Scientist: The target is an ATPase from unclassified Flavobacteriales, possibly a single domain of it: MPRKLILIGPESTGKTTLSIYLAKLYNFDLIAEYSREYLSKKNNSYSYVDLKKIAIQQNQIEKDNNSEKIIIDTDLLTIKIWSEFKYGSCDPEIEKIISSYDRNKRYYLLLNDDIKWEYDPLRKNKNDRSEIFALHKNLLEKKGFNYSIIRGTAINRINNAIKVVEERFLSKN

The starting nanobody, numbered sequentially, is: DVQLVESGGGLVQPGGSLRLSCAASESIFRGNIMAWYRQGPGEQRELVAVIPRRGFSIYADSVKGRFTISRDNAKNMVYLLMSNLRPEDTAVYYCNRINSEPWGQGTQVTVSS

The two are predicted to dock like this:
Amino acid sequence: MPRKLILIGPESTGKTTLSIYLAKLYNFDLIAEYSREYLSKKNNSYSYVDLKKIAIQQNQIEKDNNSEKIIIDTDLLTIKIWSEFKYGSCDPEIEKIISSYDRNKRYYLLLNDDIKWEYDPLRKNKNDRSEIFALHKNLLEKKGFNYSIIRGTAINRINNAIKVVEERFLSKN
Amino acid sequence: DVQLVESGGGLVQPGGSLRLSCAASESIFRGNIMAWYRQGPGEQRELVAVIPRRGFSIYADSVKGRFTISRDNAKNMVYLLMSNLRPEDTAVYYCNRINSEPWGQGTQVTVSS
């Protein structure tokens, strides 16, 4: 039975908001995305080596949590994609940690890029969100992780996530 | 077996209030996330409010601040307190375990002057 529910996907897909709602609904511990804390201390300036530091600390925070069920906002799969997308490579230590992930203990919610509700002409990198979504999906499939795609907006997005959580993460009925 | 029984609907003027009740069998209610839905004339059934066995309720944007979902776990009851009712709230209201079938008969709410 999976113990870790991980929200993953491109930025601005509502991962953080949904993770907070699900943690409140089920009274689960929530592990926030460590990169936000780390980068705020460095004025959002970072290098390739910083991604390794973020990954190591994110992994340690996850390992230190012994709760029966937890929700995790982003894990090392996203850091790997981030590193490869920006720098063309990923530190071997990040790869080693990912290789140690127990596929039977982890279930991923991959948030779809539902950008239909907002077009931003100032952001000319709309294709980046679609590409990053595809990179996440391909990585999950390549590594054999269990996942579901969460689509929709507003209360319907929340409802779709609840359906997956009940059927795939919590199901013993 | 009686599985789901909604009650408390009726005719009410705009700005009025109603309290809907739902009696659910233990097999539907026990340990589950419960919800209220509604279906207006010619519309698809839509989710209105969700209440887990523990934690916070969530609401559709159209009813936030006006509706309150609650539950009595000892009695296997779910409630929907509706206030400041509007004509667009006119619908048959249903309760159920979230994302589940079958449905009860529902209770009609009609908001009209």

Colleague: All structures and binding effects here are predictions, not measurements, and may be mistaken.

Scientist: What does G55K do in the binder's CDR2?

Colleague: Computed binding goes up sharply, and this becomes the working design. G55 only grazes target K24, and the lysine finds no lasting partner. Binder F56 and I58, however, both gain contact with target L25. The benefit may be indirect, with the loss of a flexible glycine settling the loop against the target.

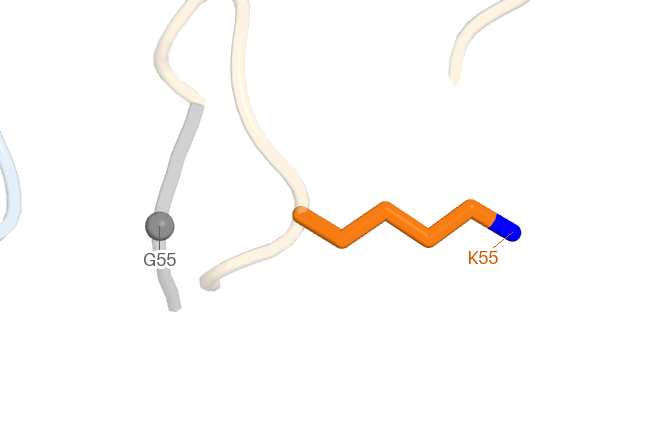
G55K, with the old binder overlaid on the new pose, shows the old residue in gray and the new in orange, with no target residue (blue in other close-ups) near enough to draw. Throughout, dashed lines are the polar contacts of just the one model drawn; the discussion ignores those that don't recur across predictions.

Scientist: What about I58V+R97H, in CDR2 and CDR3?

Colleague: Predicted binding is much weaker. Binder I58 lies against target Y21, L25, I155 and I158, while binder R97 forms a salt bridge with target E166. Valine is shorter and histidine mostly uncharged, so either could hurt, but the mutant has no reliable pose and the effects can't be separated.

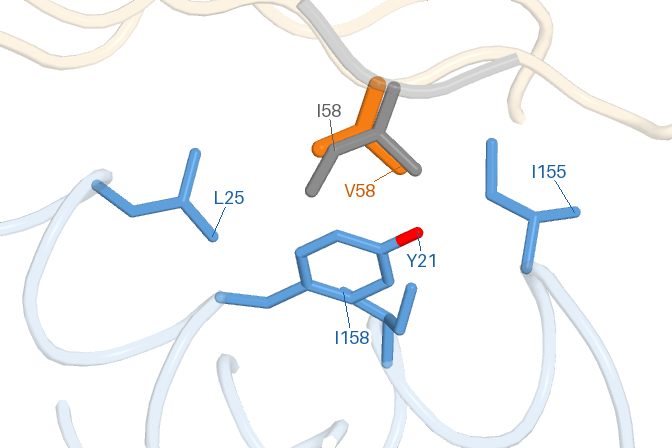
I58V beside target Y21, L25, I155 and I158.

Scientist: And Y59R in CDR2?

Colleague: It comes out far behind in the prediction. Tyrosine and arginine both just brush target I155, and binder A60 gains contact with that residue. These contacts don't explain the drop.

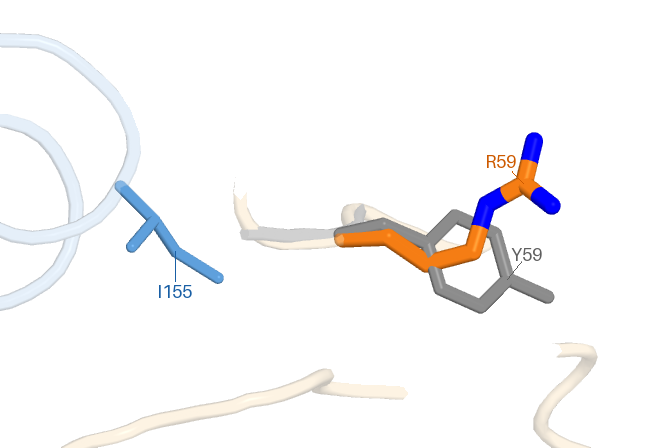
Y59R near target I155.

Scientist: How does I98Q fare in CDR3?

Colleague: It is predicted to be strongly deleterious. Binder I98 rests on target I162, pairing hydrophobic side chains. The mutant can't be placed with confidence, but a polar amide probably suits that surface poorly.

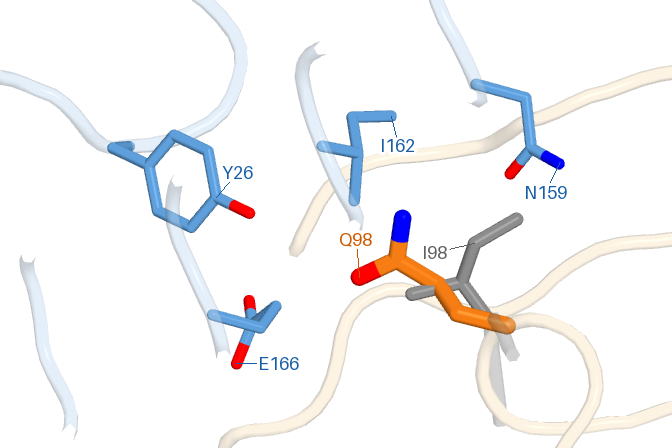
I98Q overlaid on the earlier pose, with target Y26, N159, I162 and E166.

Scientist: What happens with R54N+Y59H, both in CDR2?

Colleague: Predicted binding is stronger, so both join G55K in the working design. Where binder R54 leans on target N27, N54 hydrogen-bonds to the backbone of target K24, a job that suits a short amide. Binder H59, like the tyrosine, skims target I155. Binder I33 and A60 also gain contact with target I162 and I155, respectively. The hydrogen bond may contribute, but neither mutation can take the credit alone.

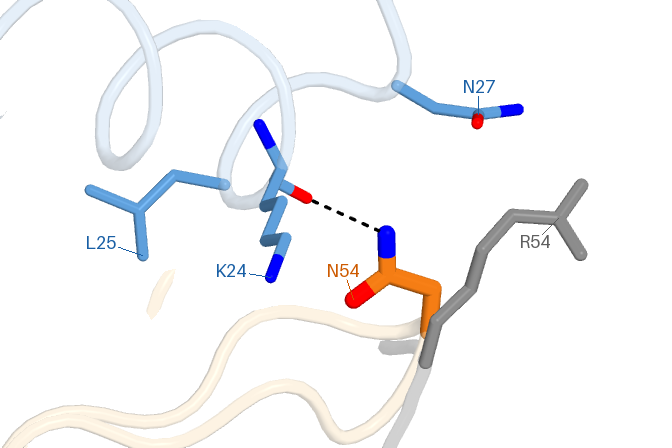
R54N with target K24, L25 and N27.

Scientist: What does N99F do in CDR3?

Colleague: Computed binding goes down steeply. Binder N99 hydrogen-bonds to target N159, whereas phenylalanine spreads across target N159, I162 and K163 without that bond. The wider contact apparently can't make up for the lost polar pairing.

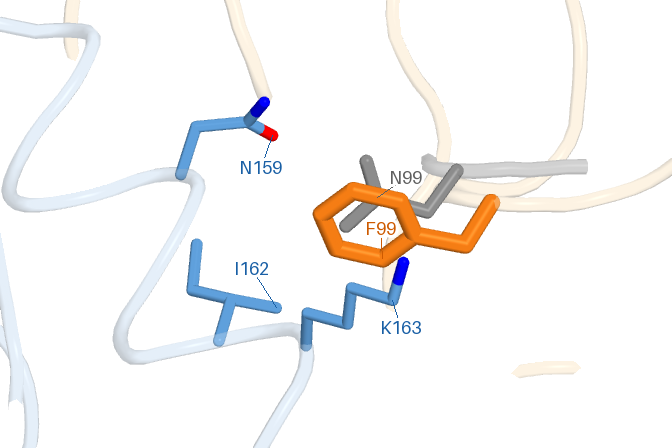
N99F with target N159, I162 and K163.

Scientist: And I33R in CDR1?

Colleague: In the prediction it scores far below the working design. Binder I33 nestles against target Y26 and I162. No trustworthy pose emerges for the mutant, though burying a long, charged side chain there is likely to be costly.

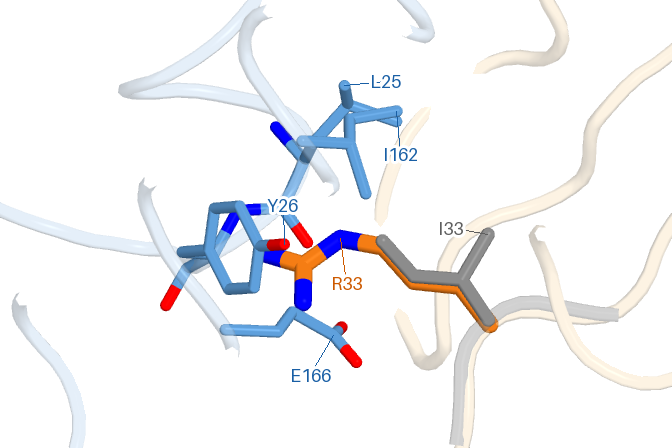
I33R overlaid on the earlier pose, with target L25, Y26, I162 and E166.

Scientist: Back in CDR2, what about I58Y?

Colleague: Predicted binding is far weaker. Tyrosine keeps the isoleucine's contacts with target Y21, I155 and I158 but loses L25. Binder F56 also loses target L25, and binder I33 loses target I162. The larger ring may shift the binder enough to loosen its neighbors.

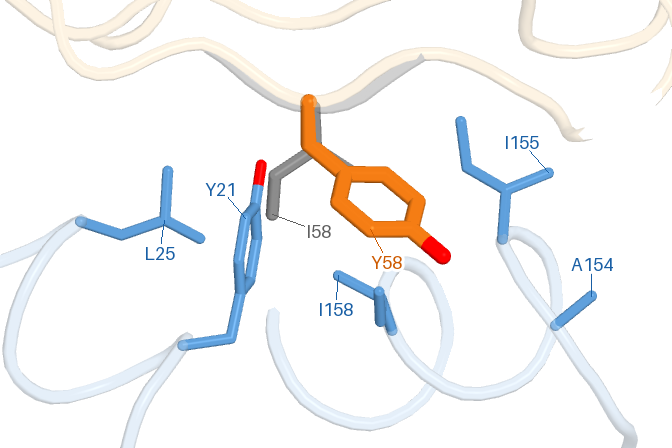
I58Y among target Y21, L25, A154, I155 and I158.

Scientist: How about F56L in the same loop?

Colleague: It falls far behind in the prediction. The ring of binder F56 spans target Y21, K24 and L25, while leucine reaches only K24. Binder I33 picks up target L25, evidently too little compensation. Position 56 seems to need breadth as well as hydrophobicity.

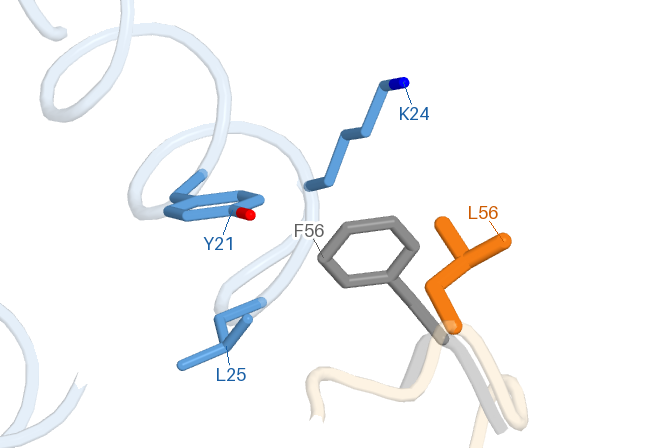
F56L with target Y21, K24 and L25.

Scientist: What comes of I33Y+I58A?

Colleague: Computed binding goes down a long way. Binder I33 covers target Y26 and I162, and binder I58 covers target Y21, L25, I155 and I158. Tyrosine might crowd the first site and alanine leave a hollow at the second, but the pose is uncertain and neither mutation is isolated.

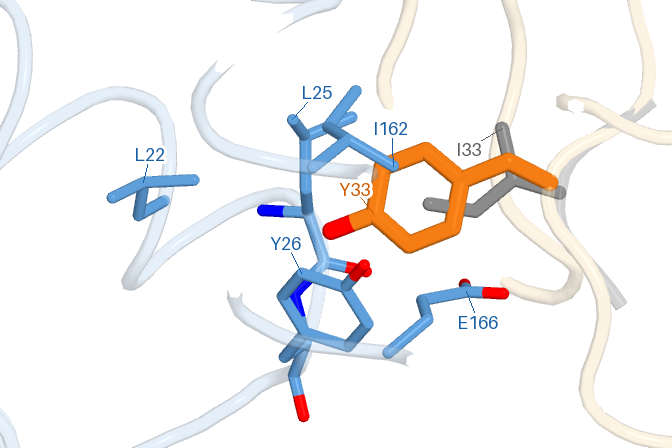
I33Y overlaid on the earlier pose, with target L22, L25, Y26, I162 and E166.

Scientist: And R97A in CDR3?

Colleague: It is predicted to be neutral, and the working design keeps R97. By now that arginine only grazes target E166, and alanine makes no stable contact, so there seems little to lose. Binder N32 gains a hydrogen bond to the backbone of target L25, and binder N54 meets target N27, without a net benefit.

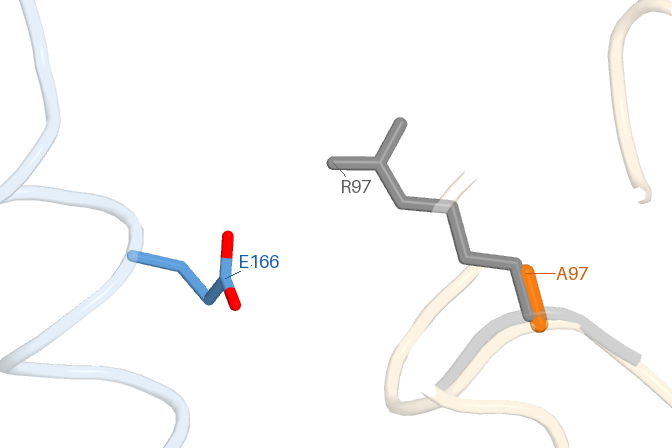
R97A near target E166.

Scientist: What does N54E do in CDR2?

Colleague: It makes predicted binding much weaker. The hydrogen bond to the backbone of target K24 disappears, glutamate finds no steady partner, and binder I33 loses target I162. Asparagine can donate a hydrogen bond to a backbone carbonyl and charged glutamate cannot, which may explain the difference.

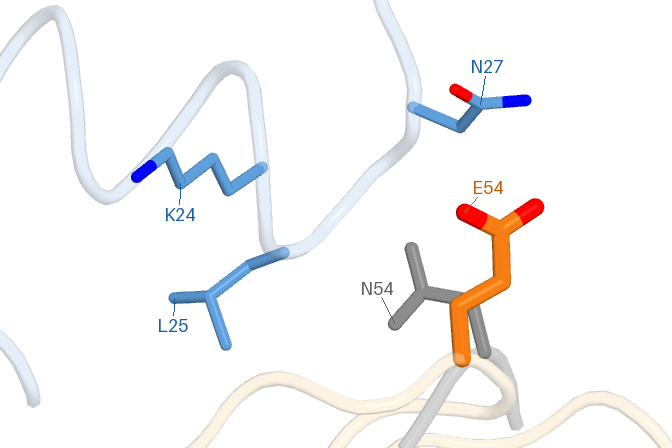
N54E with target K24, L25 and N27.

Scientist: How does R97N compare?

Colleague: Computed binding is about level, so the working design stays. The faint contact with target E166 goes and nothing lasting replaces it, again suggesting that it matters little here.

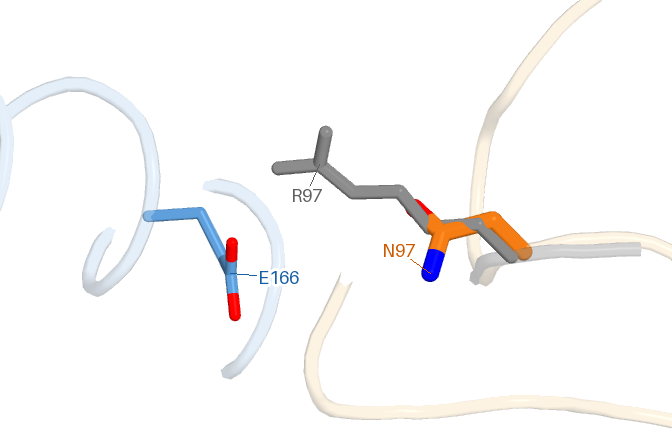
R97N near target E166.

Scientist: And R97K?

Colleague: It comes out behind in the prediction. Lysine keeps the charge but has no stable target contact, and binder I33 loses target I162. Since alanine and asparagine are tolerated, that indirect change is a likelier cause than the missing arginine.

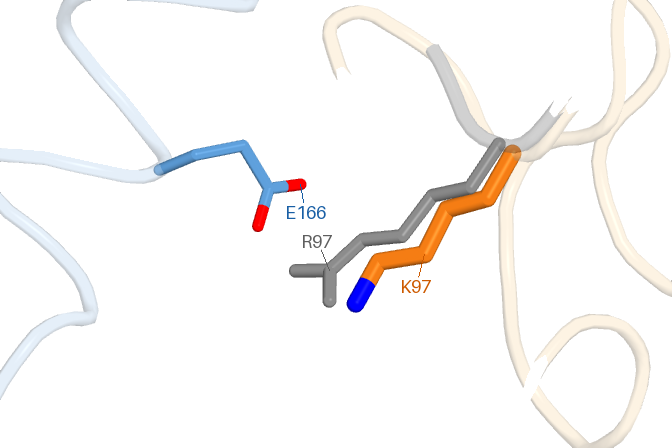
R97K near target E166.

Scientist: What about I98L next door?

Colleague: Predicted binding is weaker. Binder I98 touches target N159 and I162, while leucine retains only I162. The two side chains are equal in size and both hydrophobic, so where they branch probably matters.

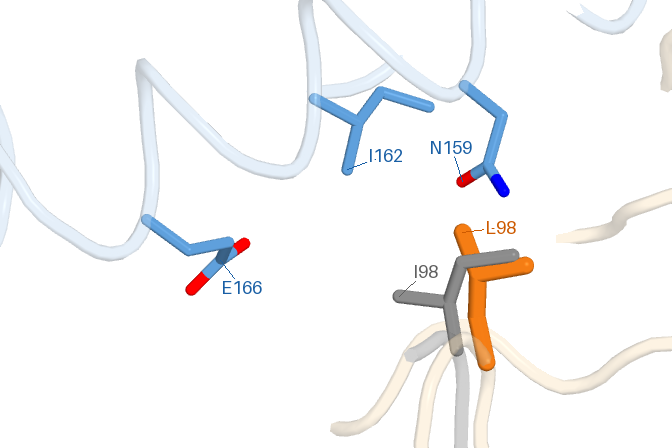
I98L with target N159, I162 and E166.

Scientist: How does F56M fare?

Colleague: It is predicted to be highly deleterious. Of the ring's partners, target Y21, K24 and L25, methionine keeps only K24, and binder I33 loses target I162. Like leucine, this flexible chain seems a poor substitute for a flat aromatic face.

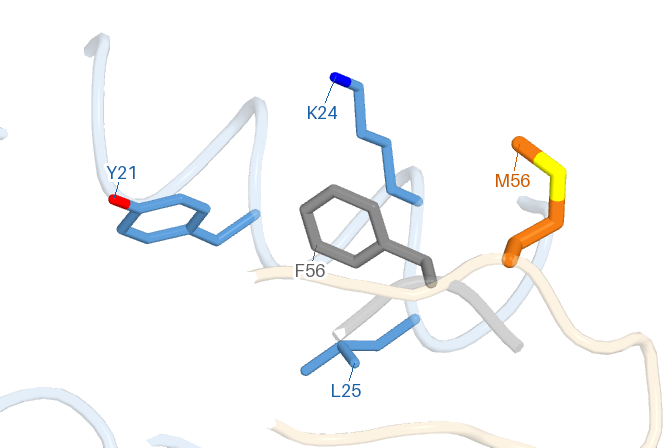
F56M with target Y21, K24 and L25.

Scientist: What happens with P52A in CDR2?

Colleague: Computed binding goes up, and the mutation enters the working design. Alanine sits on target L25, as proline does. In addition, binder N32 hydrogen-bonds to that leucine's backbone and binder I33 closes against the same residue. Removing the proline ring may let CDR1 settle nearer the target.

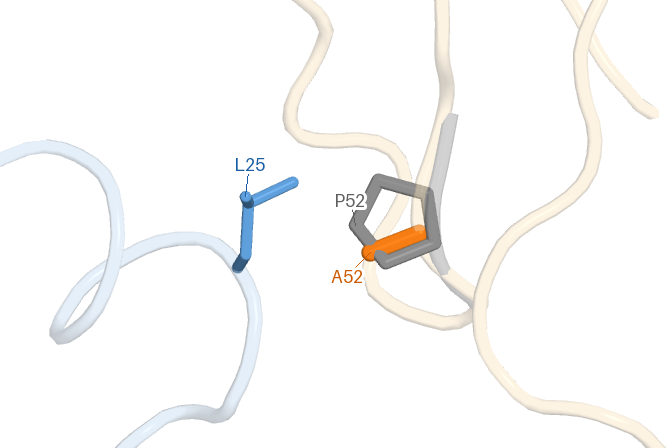
P52A beside target L25.

Scientist: And F56Y?

Colleague: Predicted binding is essentially unchanged, so F56 stays. Tyrosine covers the same target residues, Y21, K24 and L25, supporting the idea that the aromatic ring is what counts.

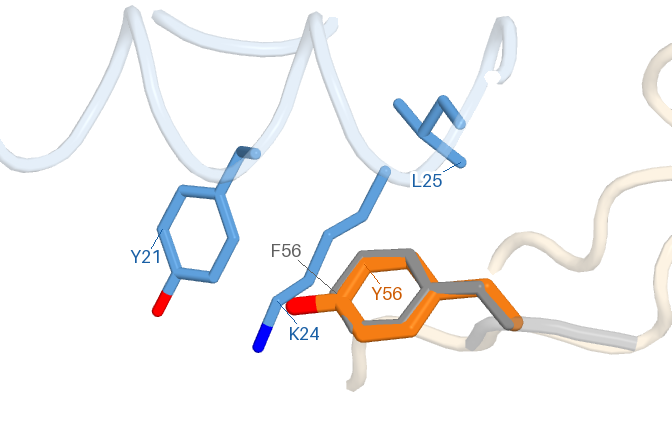
F56Y with target Y21, K24 and L25.

Scientist: Which design is best overall?

Colleague: P52A+R54N+G55K+Y59H, which comes out far ahead of the start in the prediction and has a confidently modelled interface: DVQLVESGGGLVQPGGSLRLSCAASESIFRGNIMAWYRQGPGEQRELVAVIARNKFSIHADSVKGRFTISRDNAKNMVYLLMSNLRPEDTAVYYCNRINSEPWGQGTQVTVSS

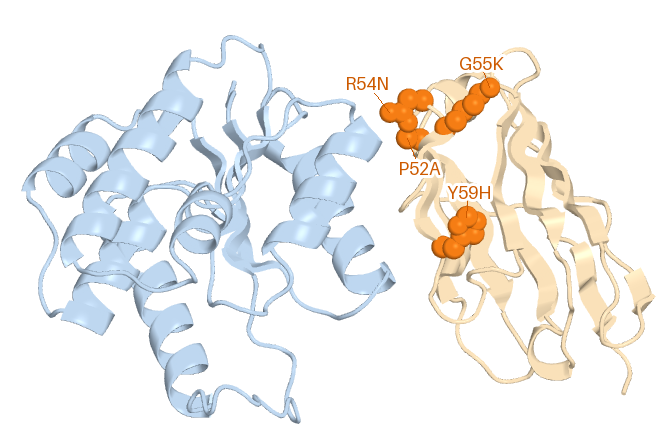
The final complex, with the target pale blue, the binder pale orange and the side chains from P52A+R54N+G55K+Y59H as orange spheres.

Scientist: So what does this target want from a binder?

Colleague: The predictions favor a close hydrophobic fit to its helices. That means an aromatic ring at binder position 56, over target Y21, K24 and L25, and isoleucines at binder positions 33, 58 and 98, which together cover target Y21, L25, Y26, I158, N159 and I162. Binder framework residues L47 and A60 rest on target I155, though neither is varied.

Short amides supply the hydrogen bonds: binder N54 and N32 to the backbone of target K24 and L25, and binder N99 to target N159. The predictions also favor alanine at binder position 52 and lysine at 55, probably through loop shape, while 97 tolerates alanine or asparagine.

In the binder, they argue against losing the ring at 56, resizing I58, putting arginine at 33 or 59, and using glutamate at 54, lysine at 97, glutamine or leucine at 98, or phenylalanine at 99.